Tuning a minibinder against a response regulator domain

The target, from an Alphaproteobacteria response regulatory domain-containing protein: MTDAPSHQGLRIFAVEDESLVAMQLEDILDDLGCVVAGFAMRIDRAQDMLDAKPAIDAAILDMNIAGTKVYPVAERLRGMGIPIVFATGYGLDGIDPEWRVYPVLQKPYTTEQIARALSQTLVLTNK

The starting design, a 64-residue minibinder: PSRRERPERKAALLAEALEMIKRGASRAQVLARFDEFDRQNPGFLDGFIPEDVLDNVERIKRAQ

The predicted pose of the binder on its target:
Amino acid sequence: MTDAPSHQGLRIFAVEDESLVAMQLEDILDDLGCVVAGFAMRIDRAQDMLDAKPAIDAAILDMNIAGTKVYPVAERLRGMGIPIVFATGYGLDGIDPEWRVYPVLQKPYTTEQIARALSQTLVLTNK
Amino acid sequence: PSRRERPERKAALLAEALEMIKRGASRAQVLARFDEFDRQNPGFLDGFIPEDVLDNVERIKRAQ
Repeated sequence: MTDAPSHQGLRIFAVEDESLVAMQLEDILDDLGCVVAGFAMRIDRAQDMLDAKPAIDAAILDMNIAGTKVYPVAERLRGMGIPIVFATGYGLDGIDPEWRVYPVLQKPYTTEQIARALSQTLVLTNK
Repeated sequence: PSRRERPERKAALLAEALEMIKRGASRAQVLARFDEFDRQNPGFLDGFIPEDVLDNVERIKRAQ
């Protein structure tokens, strides 16, 4: 079991277009002691938020946002050196090869699964 | 509120918004309901843009 205090104060940027899932993810992040650095339900909204250069420790990105792949946002976050976790409502095999290095969660996920994925991506990305 | 009560209240808001739309409520009317919920439940909707939440609810209605 992951140590919950290890995520205290982490600033999380999240992109998820389904309101119920987004609100559940917010509750999960609160349970882990994380701080929401930004929460976007649209790709253009996410890009606008990133234009403001917020401080972000890790990002959680749903693969499909209103019928569009989240890759443009992911590309930007990767270019900023920000650790990424992907989430999907489908099977895991639809992810382009270049992105398979990041943890991927299948929805519905649990607090424990989010905590583990965050720990994994922080290790993989922070050299 | 308990962890179960927060998700339940948010889910109830979304279901209410969907019903309002089905009965012909305008976007402004639904957004006013979101504003009322926010005042009654401080912090529950922090970080969410009400128009984006409403767009998703409208998408759910179209899928039915």

The site was largely helical, with a nonpolar patch formed by the target's Leu20, Ala22, Met23, Phe39 and Met41. Around it lay the acidic Glu26, Asp27 and Asp31, the basic Arg42 and Arg45, and a polar stretch from Asp17 to Ser19. The binder met this surface mainly with its first and third helices and the loop leading into the third. All structures and changes in binding described here were computed, with none measured in an experiment.

The first design made two edits in the binder's third helix, aspartate 52 to tryptophan and asparagine 56 to serine. Asp52 had formed salt bridges with the target's Arg42 and Arg45, while Asn56 had hydrogen-bonded to Ser19 and the backbone of Asp17. The pair was predicted to bind far worse than the start, and no reliable bound structure emerged. Lost charge pairing, added bulk or the shorter reach of serine could each have contributed.

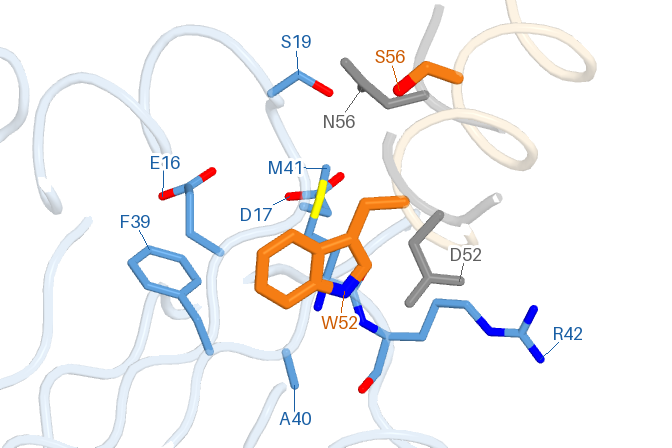
Aspartate 52 to tryptophan and asparagine 56 to serine, laid onto the earlier pose, with old side chains in gray, new ones in orange and target residues, including Ser19, Met41 and Arg42, in blue. Only one of the repeated predictions is pictured each time, with dashes for its possible hydrogen bonds; the text counts only contacts that most of the models share.

Next came lysine 10 to methionine, in the binder's first helix. Lys10 had rested against the target's Met23 and paired with Glu26 and Asp27. This design was predicted to bind far worse than the start, and its position on the target was uncertain. Methionine has no charge, so presumably nothing in this particular design made up for the missing salt bridges.

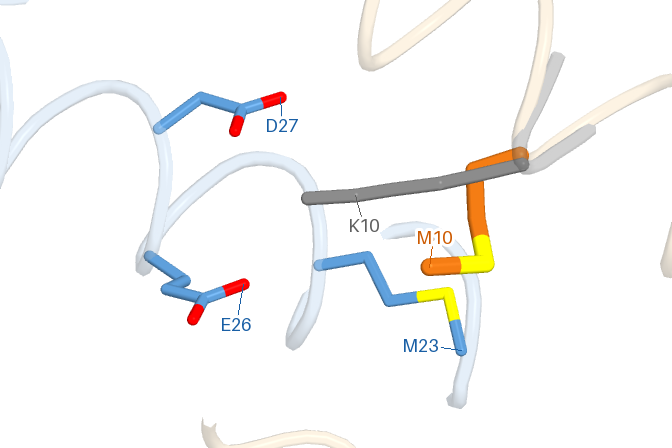
Lysine 10 to methionine, laid onto the earlier pose beside the target's Met23, Glu26 and Asp27.

Another design changed asparagine 56 to glutamate. Besides making its hydrogen bonds, the binder's Asn56 had touched the target's Glu18, Ser19 and Met41. Predicted binding was much worse than for the start, with no dependable complex to inspect. A negative charge near the target's Asp17 and Glu18 may have been hard to accommodate with the rest of the binder as it stood.

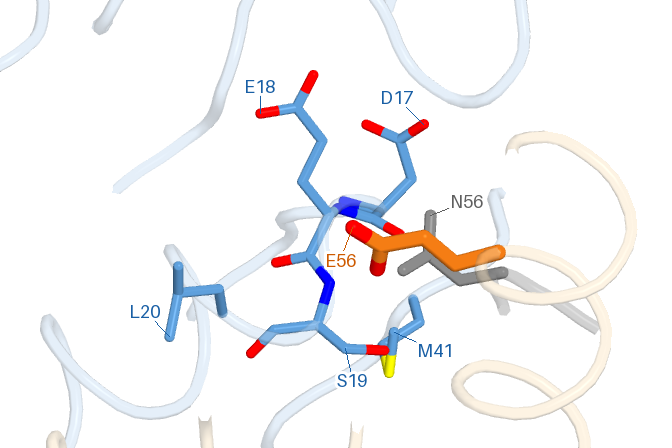
Asparagine 56 to glutamate, overlaid on the earlier pose near the target's Asp17, Glu18 and Ser19.

Asparagine 56 to tyrosine replaced the same hydrogen-bonding partner of the target's Asp17 and Ser19. It too was predicted to bind far worse than the start. No clear binding arrangement appeared, perhaps because the large ring could not fit where the small amide had.

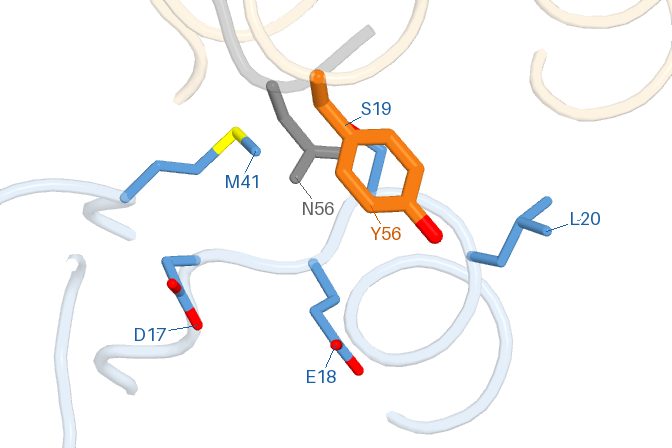
Asparagine 56 to tyrosine, with the target's Asp17, Ser19 and Met41.

Proline 50 to methionine altered the beginning of the binder's third helix, where Pro50 had no lasting contact with the target. The design was predicted to bind better and became the best design so far, so Met50 was carried forward. The methionine made no consistent contact either, leaving the gain unexplained by the interface. Proline restricts the backbone, and removing it may have let the helix and neighboring loop settle differently.

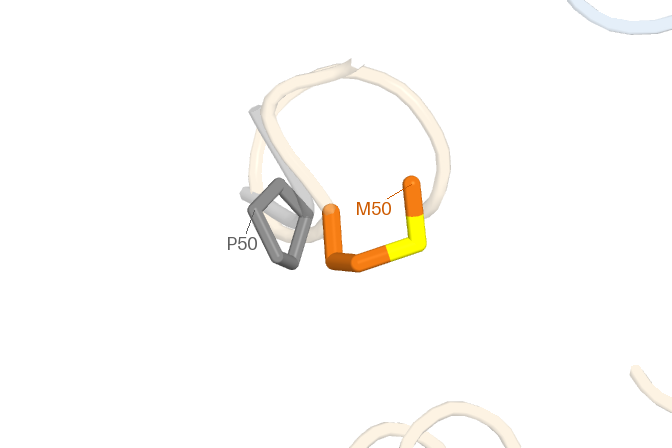
Proline 50 to methionine, with no target residue near enough to be drawn.

On that background came arginine 4 to valine and leucine 45 to phenylalanine. The binder's Arg4, in the first helix, had no regular partner on the target, while Leu45, in the loop, had leaned on the target's Met23. The result was predicted to bind far worse than the best design so far and could not be placed reliably. Crowding near Met23 was one possible cause, and valine's poor fit to helices another.

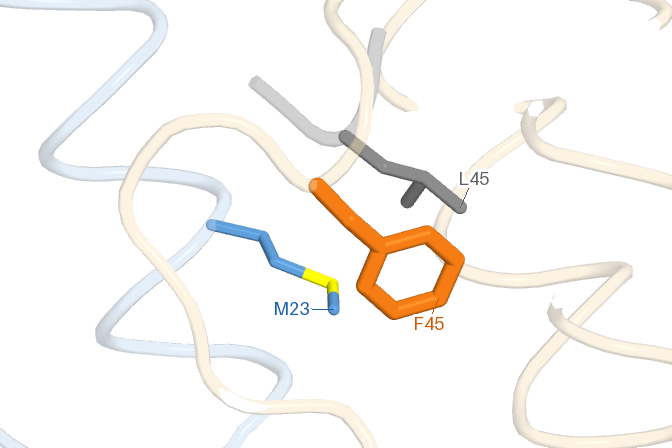
Leucine 45 to phenylalanine, beside the target's Met23.

Alanine 11 to valine was then combined with asparagine 56 to glutamate. From the first helix, Ala11 had only grazed the target's Leu20, and Asn56 still had its hydrogen bonds to Asp17 and Ser19. This design was predicted to bind worse. Val11 made no more of Leu20 than alanine had, while Glu56 hydrogen-bonded to Ser19 and touched Met41 but lacked the bonds to the target's backbone. Elsewhere, the binder's Gly47 gained a backbone hydrogen bond with the target's Phe39, and the binder's Val53 lost one to Ser19. The losses around Ser19 may have outweighed the gains.

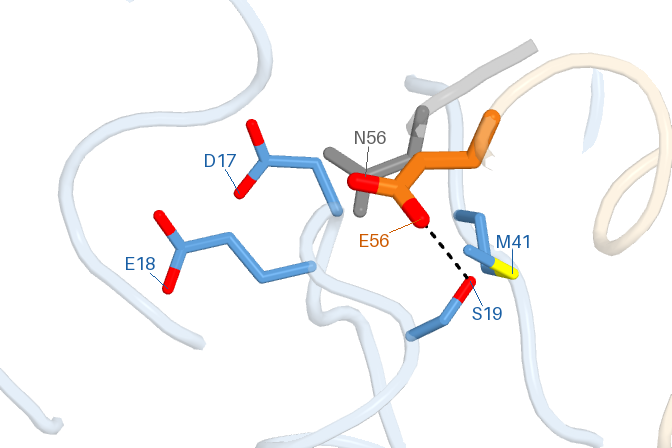
Asparagine 56 to glutamate, with the target's Asp17, Glu18, Ser19 and Met41.

Aspartate 52 to phenylalanine replaced the binder residue that lay against the target's Met41 and bridged Arg42 and Arg45. Binding was predicted to be far worse than for the best design so far, and no trustworthy complex resulted. The likely reason was that a bulky, neutral ring could not stand in for a carboxylate beside the arginines.

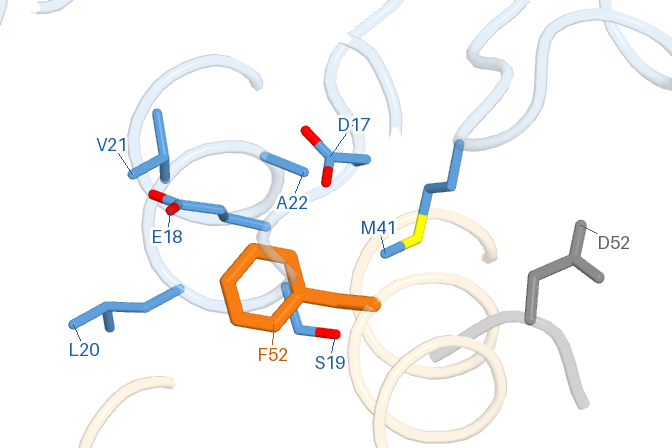
Aspartate 52 to phenylalanine, laid onto the earlier pose with target residues including Ser19, Ala22 and Met41.

In the binder's loop, the next edit was phenylalanine 48 to histidine. Phe48 had nestled among the target's Ala22, Met23, Glu26 and Phe39. The design was predicted to bind much worse, with no well-defined position on the target. Histidine is smaller and more polar, which probably made it a poor match for this mostly greasy surface.

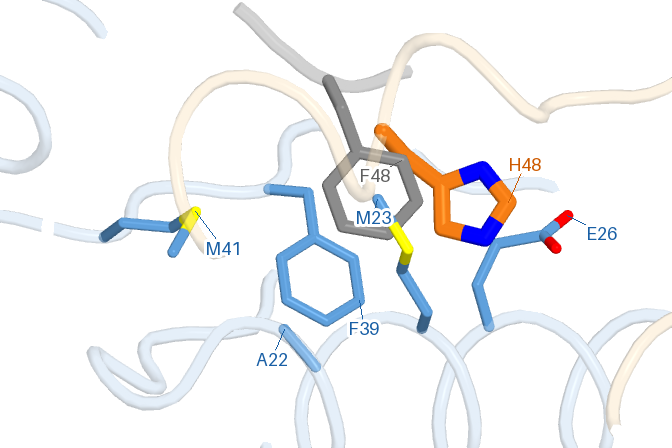
Phenylalanine 48 to histidine, overlaid on the earlier pose among the target's Ala22, Met23, Glu26 and Phe39.

Methionine 50 to tyrosine came together with asparagine 56 to glutamate. The binder's Met50 had no persistent target contact, whereas Asn56 had bonded to the target's Asp17 and Ser19. Against the best design so far, the pair was predicted to bind far worse. There was no reliable structure to explain it, though glutamate alone had already been costly in the starting design, and the benefit of Met50 may also have been lost.

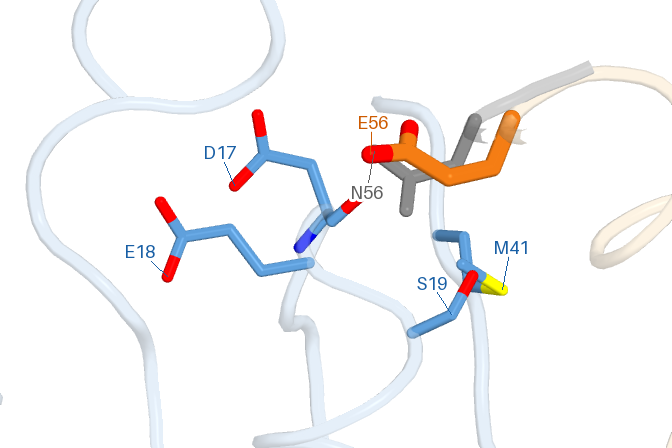
Asparagine 56 to glutamate, near the target's Asp17, Glu18, Ser19 and Met41.

Lysine 10 to methionine was then made in the design carrying Met50. Here Lys10 had salt bridges with the target's Glu26 and Asp27 and a hydrogen bond to the backbone of Met23. The design was predicted to bind far better and became the best design so far, carrying Met10 and Met50 forward.

Met10 lay across the target's Ser19, Leu20 and Met23. The binder's Arg6 and Phe44 also closed onto Met23, and its Ala11 onto Leu20, although some contacts went, including the salt bridge from its Asp52 to the target's Arg42. Better burial of the nonpolar patch plausibly repaid the lost charge pairs. The same edit had fared badly with Pro50 present, so its predicted value depended on a residue with no steady contact of its own.

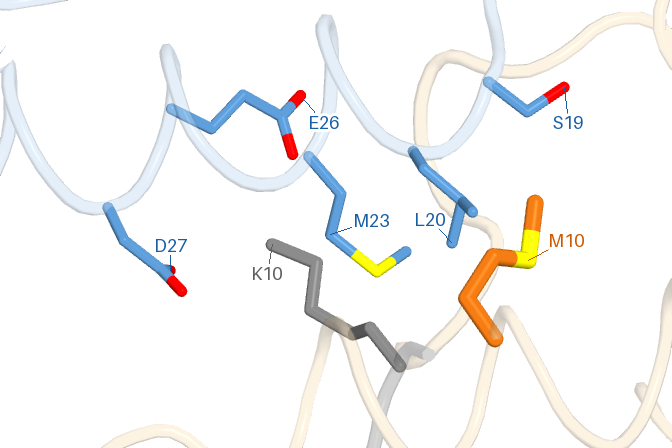
Lysine 10 to methionine, with the target's Ser19, Leu20, Met23, Glu26 and Asp27.

The next design paired phenylalanine 44 to valine with asparagine 56 to glutamate. Phe44, in the binder's loop, had pressed against the target's Met23, and Asn56 now touched Glu18 and hydrogen-bonded to Ser19. Predicted binding was far better, and both edits joined the best design so far.

Val44 only brushed Met23. Glu56 kept the hydrogen bonds to Ser19, backbone included, and lay against Glu18, Ser19 and Met41. The binder's Asp55 gained a salt bridge with the target's Arg42, and its Arg3 replaced its Arg6 as the partner of the target's Asp27. Met10 or the smaller Val44 may have seated the binder so that glutamate could fit, but neither new edit was tried alone on this background, so neither could take the credit.

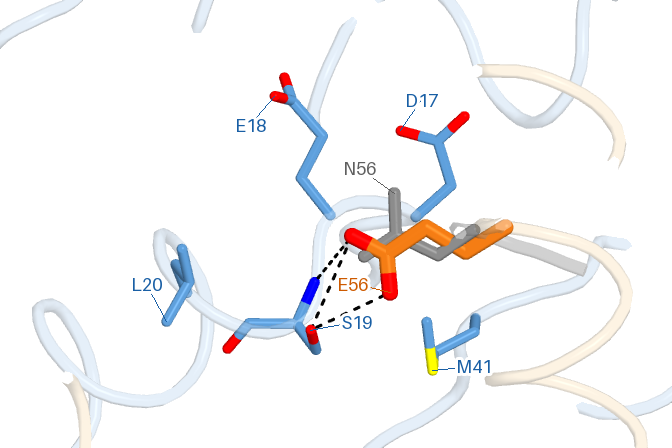
Asparagine 56 to glutamate, among target residues including Glu18, Ser19 and Met41.

Isoleucine 49 to tyrosine changed a binder loop residue that had rested on the target's Arg45. The design was predicted to bind about as well as the best design so far, and the edit was not kept. Tyr49 rested on the same arginine, suggesting that the ring and hydroxyl added little.

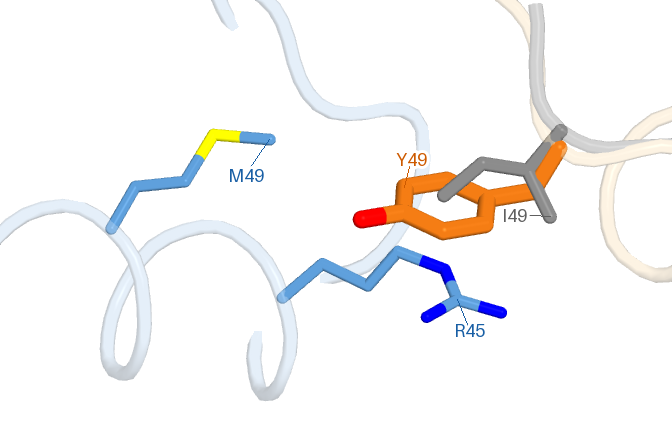
Isoleucine 49 to tyrosine, beside the target's Arg45 and Met49.

Proline 1 to methionine was tried with isoleucine 49 to phenylalanine. Pro1, at the binder's tip, had no stable contact, while Ile49 had touched the target's Arg45. Predicted binding was essentially unchanged, and neither edit was carried forward. Met1 found no partner and Phe49 kept the Arg45 contact, which apparently accepted a range of large side chains.

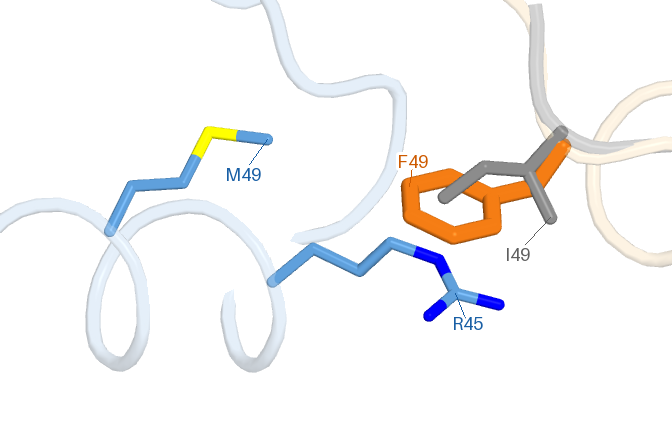
Isoleucine 49 to phenylalanine, beside the target's Arg45 and Met49.

Glutamate 56 to leucine replaced the binder side chain that had hydrogen-bonded to the target's Ser19 and touched Glu18 and Met41. This design was predicted to bind far worse, and no convincing bound arrangement was found. Leucine's side chain cannot form hydrogen bonds, so the result suggested that nonpolar contact was not enough here.

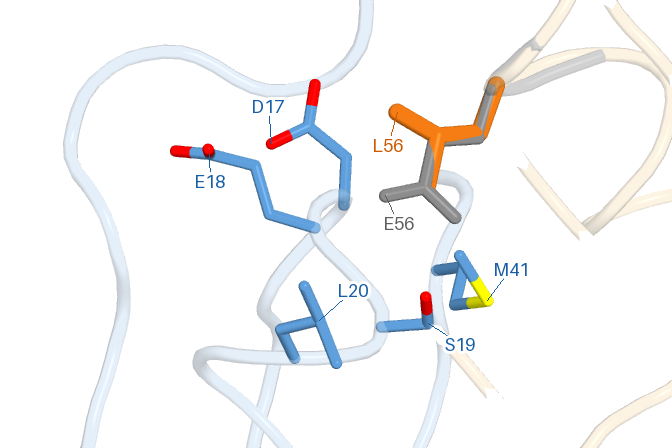
Glutamate 56 to leucine, laid onto the earlier pose near the target's Glu18, Ser19 and Met41.

Then came aspartate 52 to asparagine. In the best design so far, Asp52 touched the target's Met41 and paired with both Arg42 and Arg45. Binding was predicted to be much worse, and the binder's placement became uncertain. Asparagine keeps nearly the same shape without the charge, making this the clearest sign that the negative charge itself mattered.

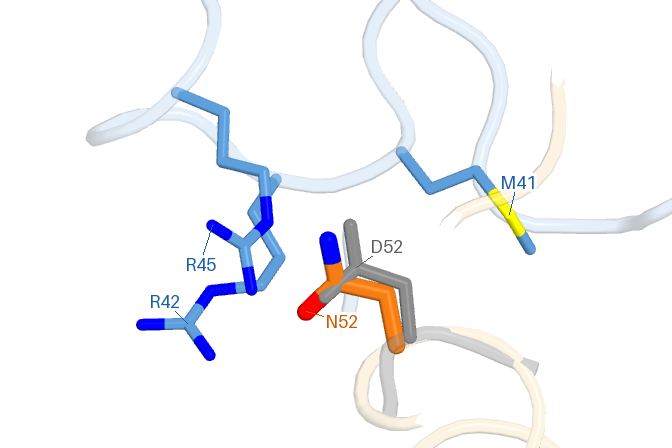
Aspartate 52 to asparagine, overlaid on the earlier pose with the target's Met41, Arg42 and Arg45.

Valine 53 to isoleucine enlarged a residue in the binder's third helix that had just skimmed the target's Met41. The design was predicted to bind about the same, and Val53 stayed. Ile53 made no sustained contact with the target, so the extra carbon seemingly found nothing to fill.

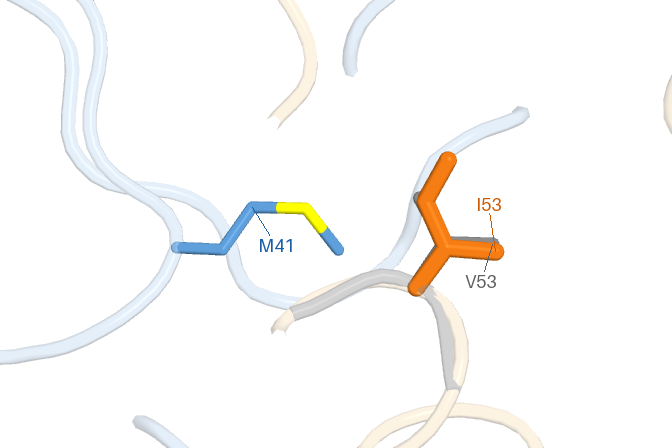
Valine 53 to isoleucine, near the target's Met41.

Valine 53 to glutamate was combined with arginine 59 to lysine, both in the binder's third helix. Val53 had its light contact with the target's Met41, while Arg59 had touched Ala66 and held Asp17 through a salt bridge and a hydrogen bond to its backbone. The pair was predicted to bind worse than the best design so far. Glu53 hydrogen-bonded to the target's Ser19 and lay against Met41, but Lys59 kept only the salt bridge, and the binder's Leu14 lost touch with the target's Leu20. Lysine may have been a poor substitute for arginine's broad bonding group, though the effects of the two edits could not be separated.

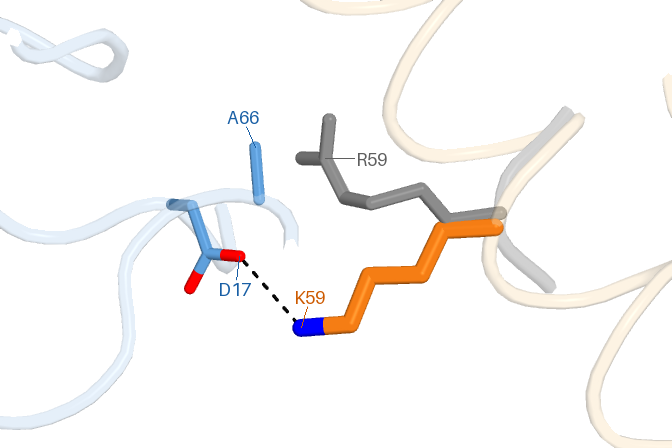
Arginine 59 to lysine, with the target's Asp17 and Ala66.

The best design overall differed from the start by Met10, Val44, Met50 and Glu56. It was predicted to bind far better than the start, with a confidently modelled interface.

Its sequence: PSRRERPERMAALLAEALEMIKRGASRAQVLARFDEFDRQNPGVLDGFIMEDVLDEVERIKRAQ

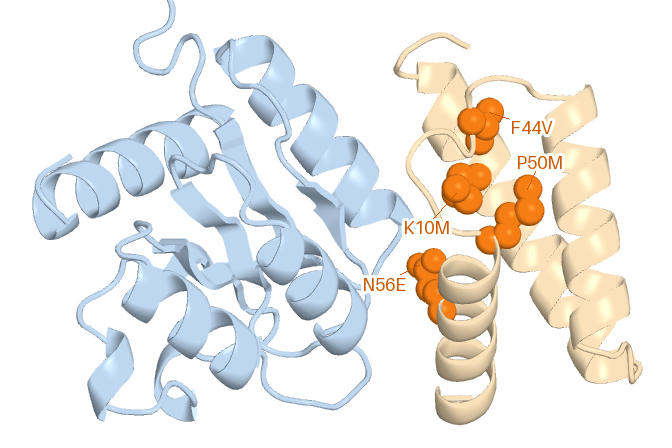
The whole final complex, with the target in pale blue, the binder in pale orange and the side chains that differ from the start as orange spheres.

For this target, the predictions favored a nonpolar center with matched charges around it. At the center, the binder's Met10, Leu14 and Phe48 together covered the target's Leu20, Ala22, Met23, Phe39 and Met41. At the edges, the binder's Asp52 answered the target's Arg42 and Arg45, with Asp55 also reaching Arg42, while the binder's Arg3, Arg6 and Arg59 met acidic target residues. Position 56 did best with a polar side chain that could hydrogen-bond to the target's Ser19 and its backbone, a role filled first by asparagine and then by glutamate.

The predictions argued against a neutral residue at binder position 52, histidine at 48, and leucine or tyrosine at 56, while modestly larger side chains at 49 and 53 brought no gain. They also favored judging edits in context: Met10 helped only once Met50 was present, and Glu56 was part of an improvement only alongside Met10, Val44 and Met50.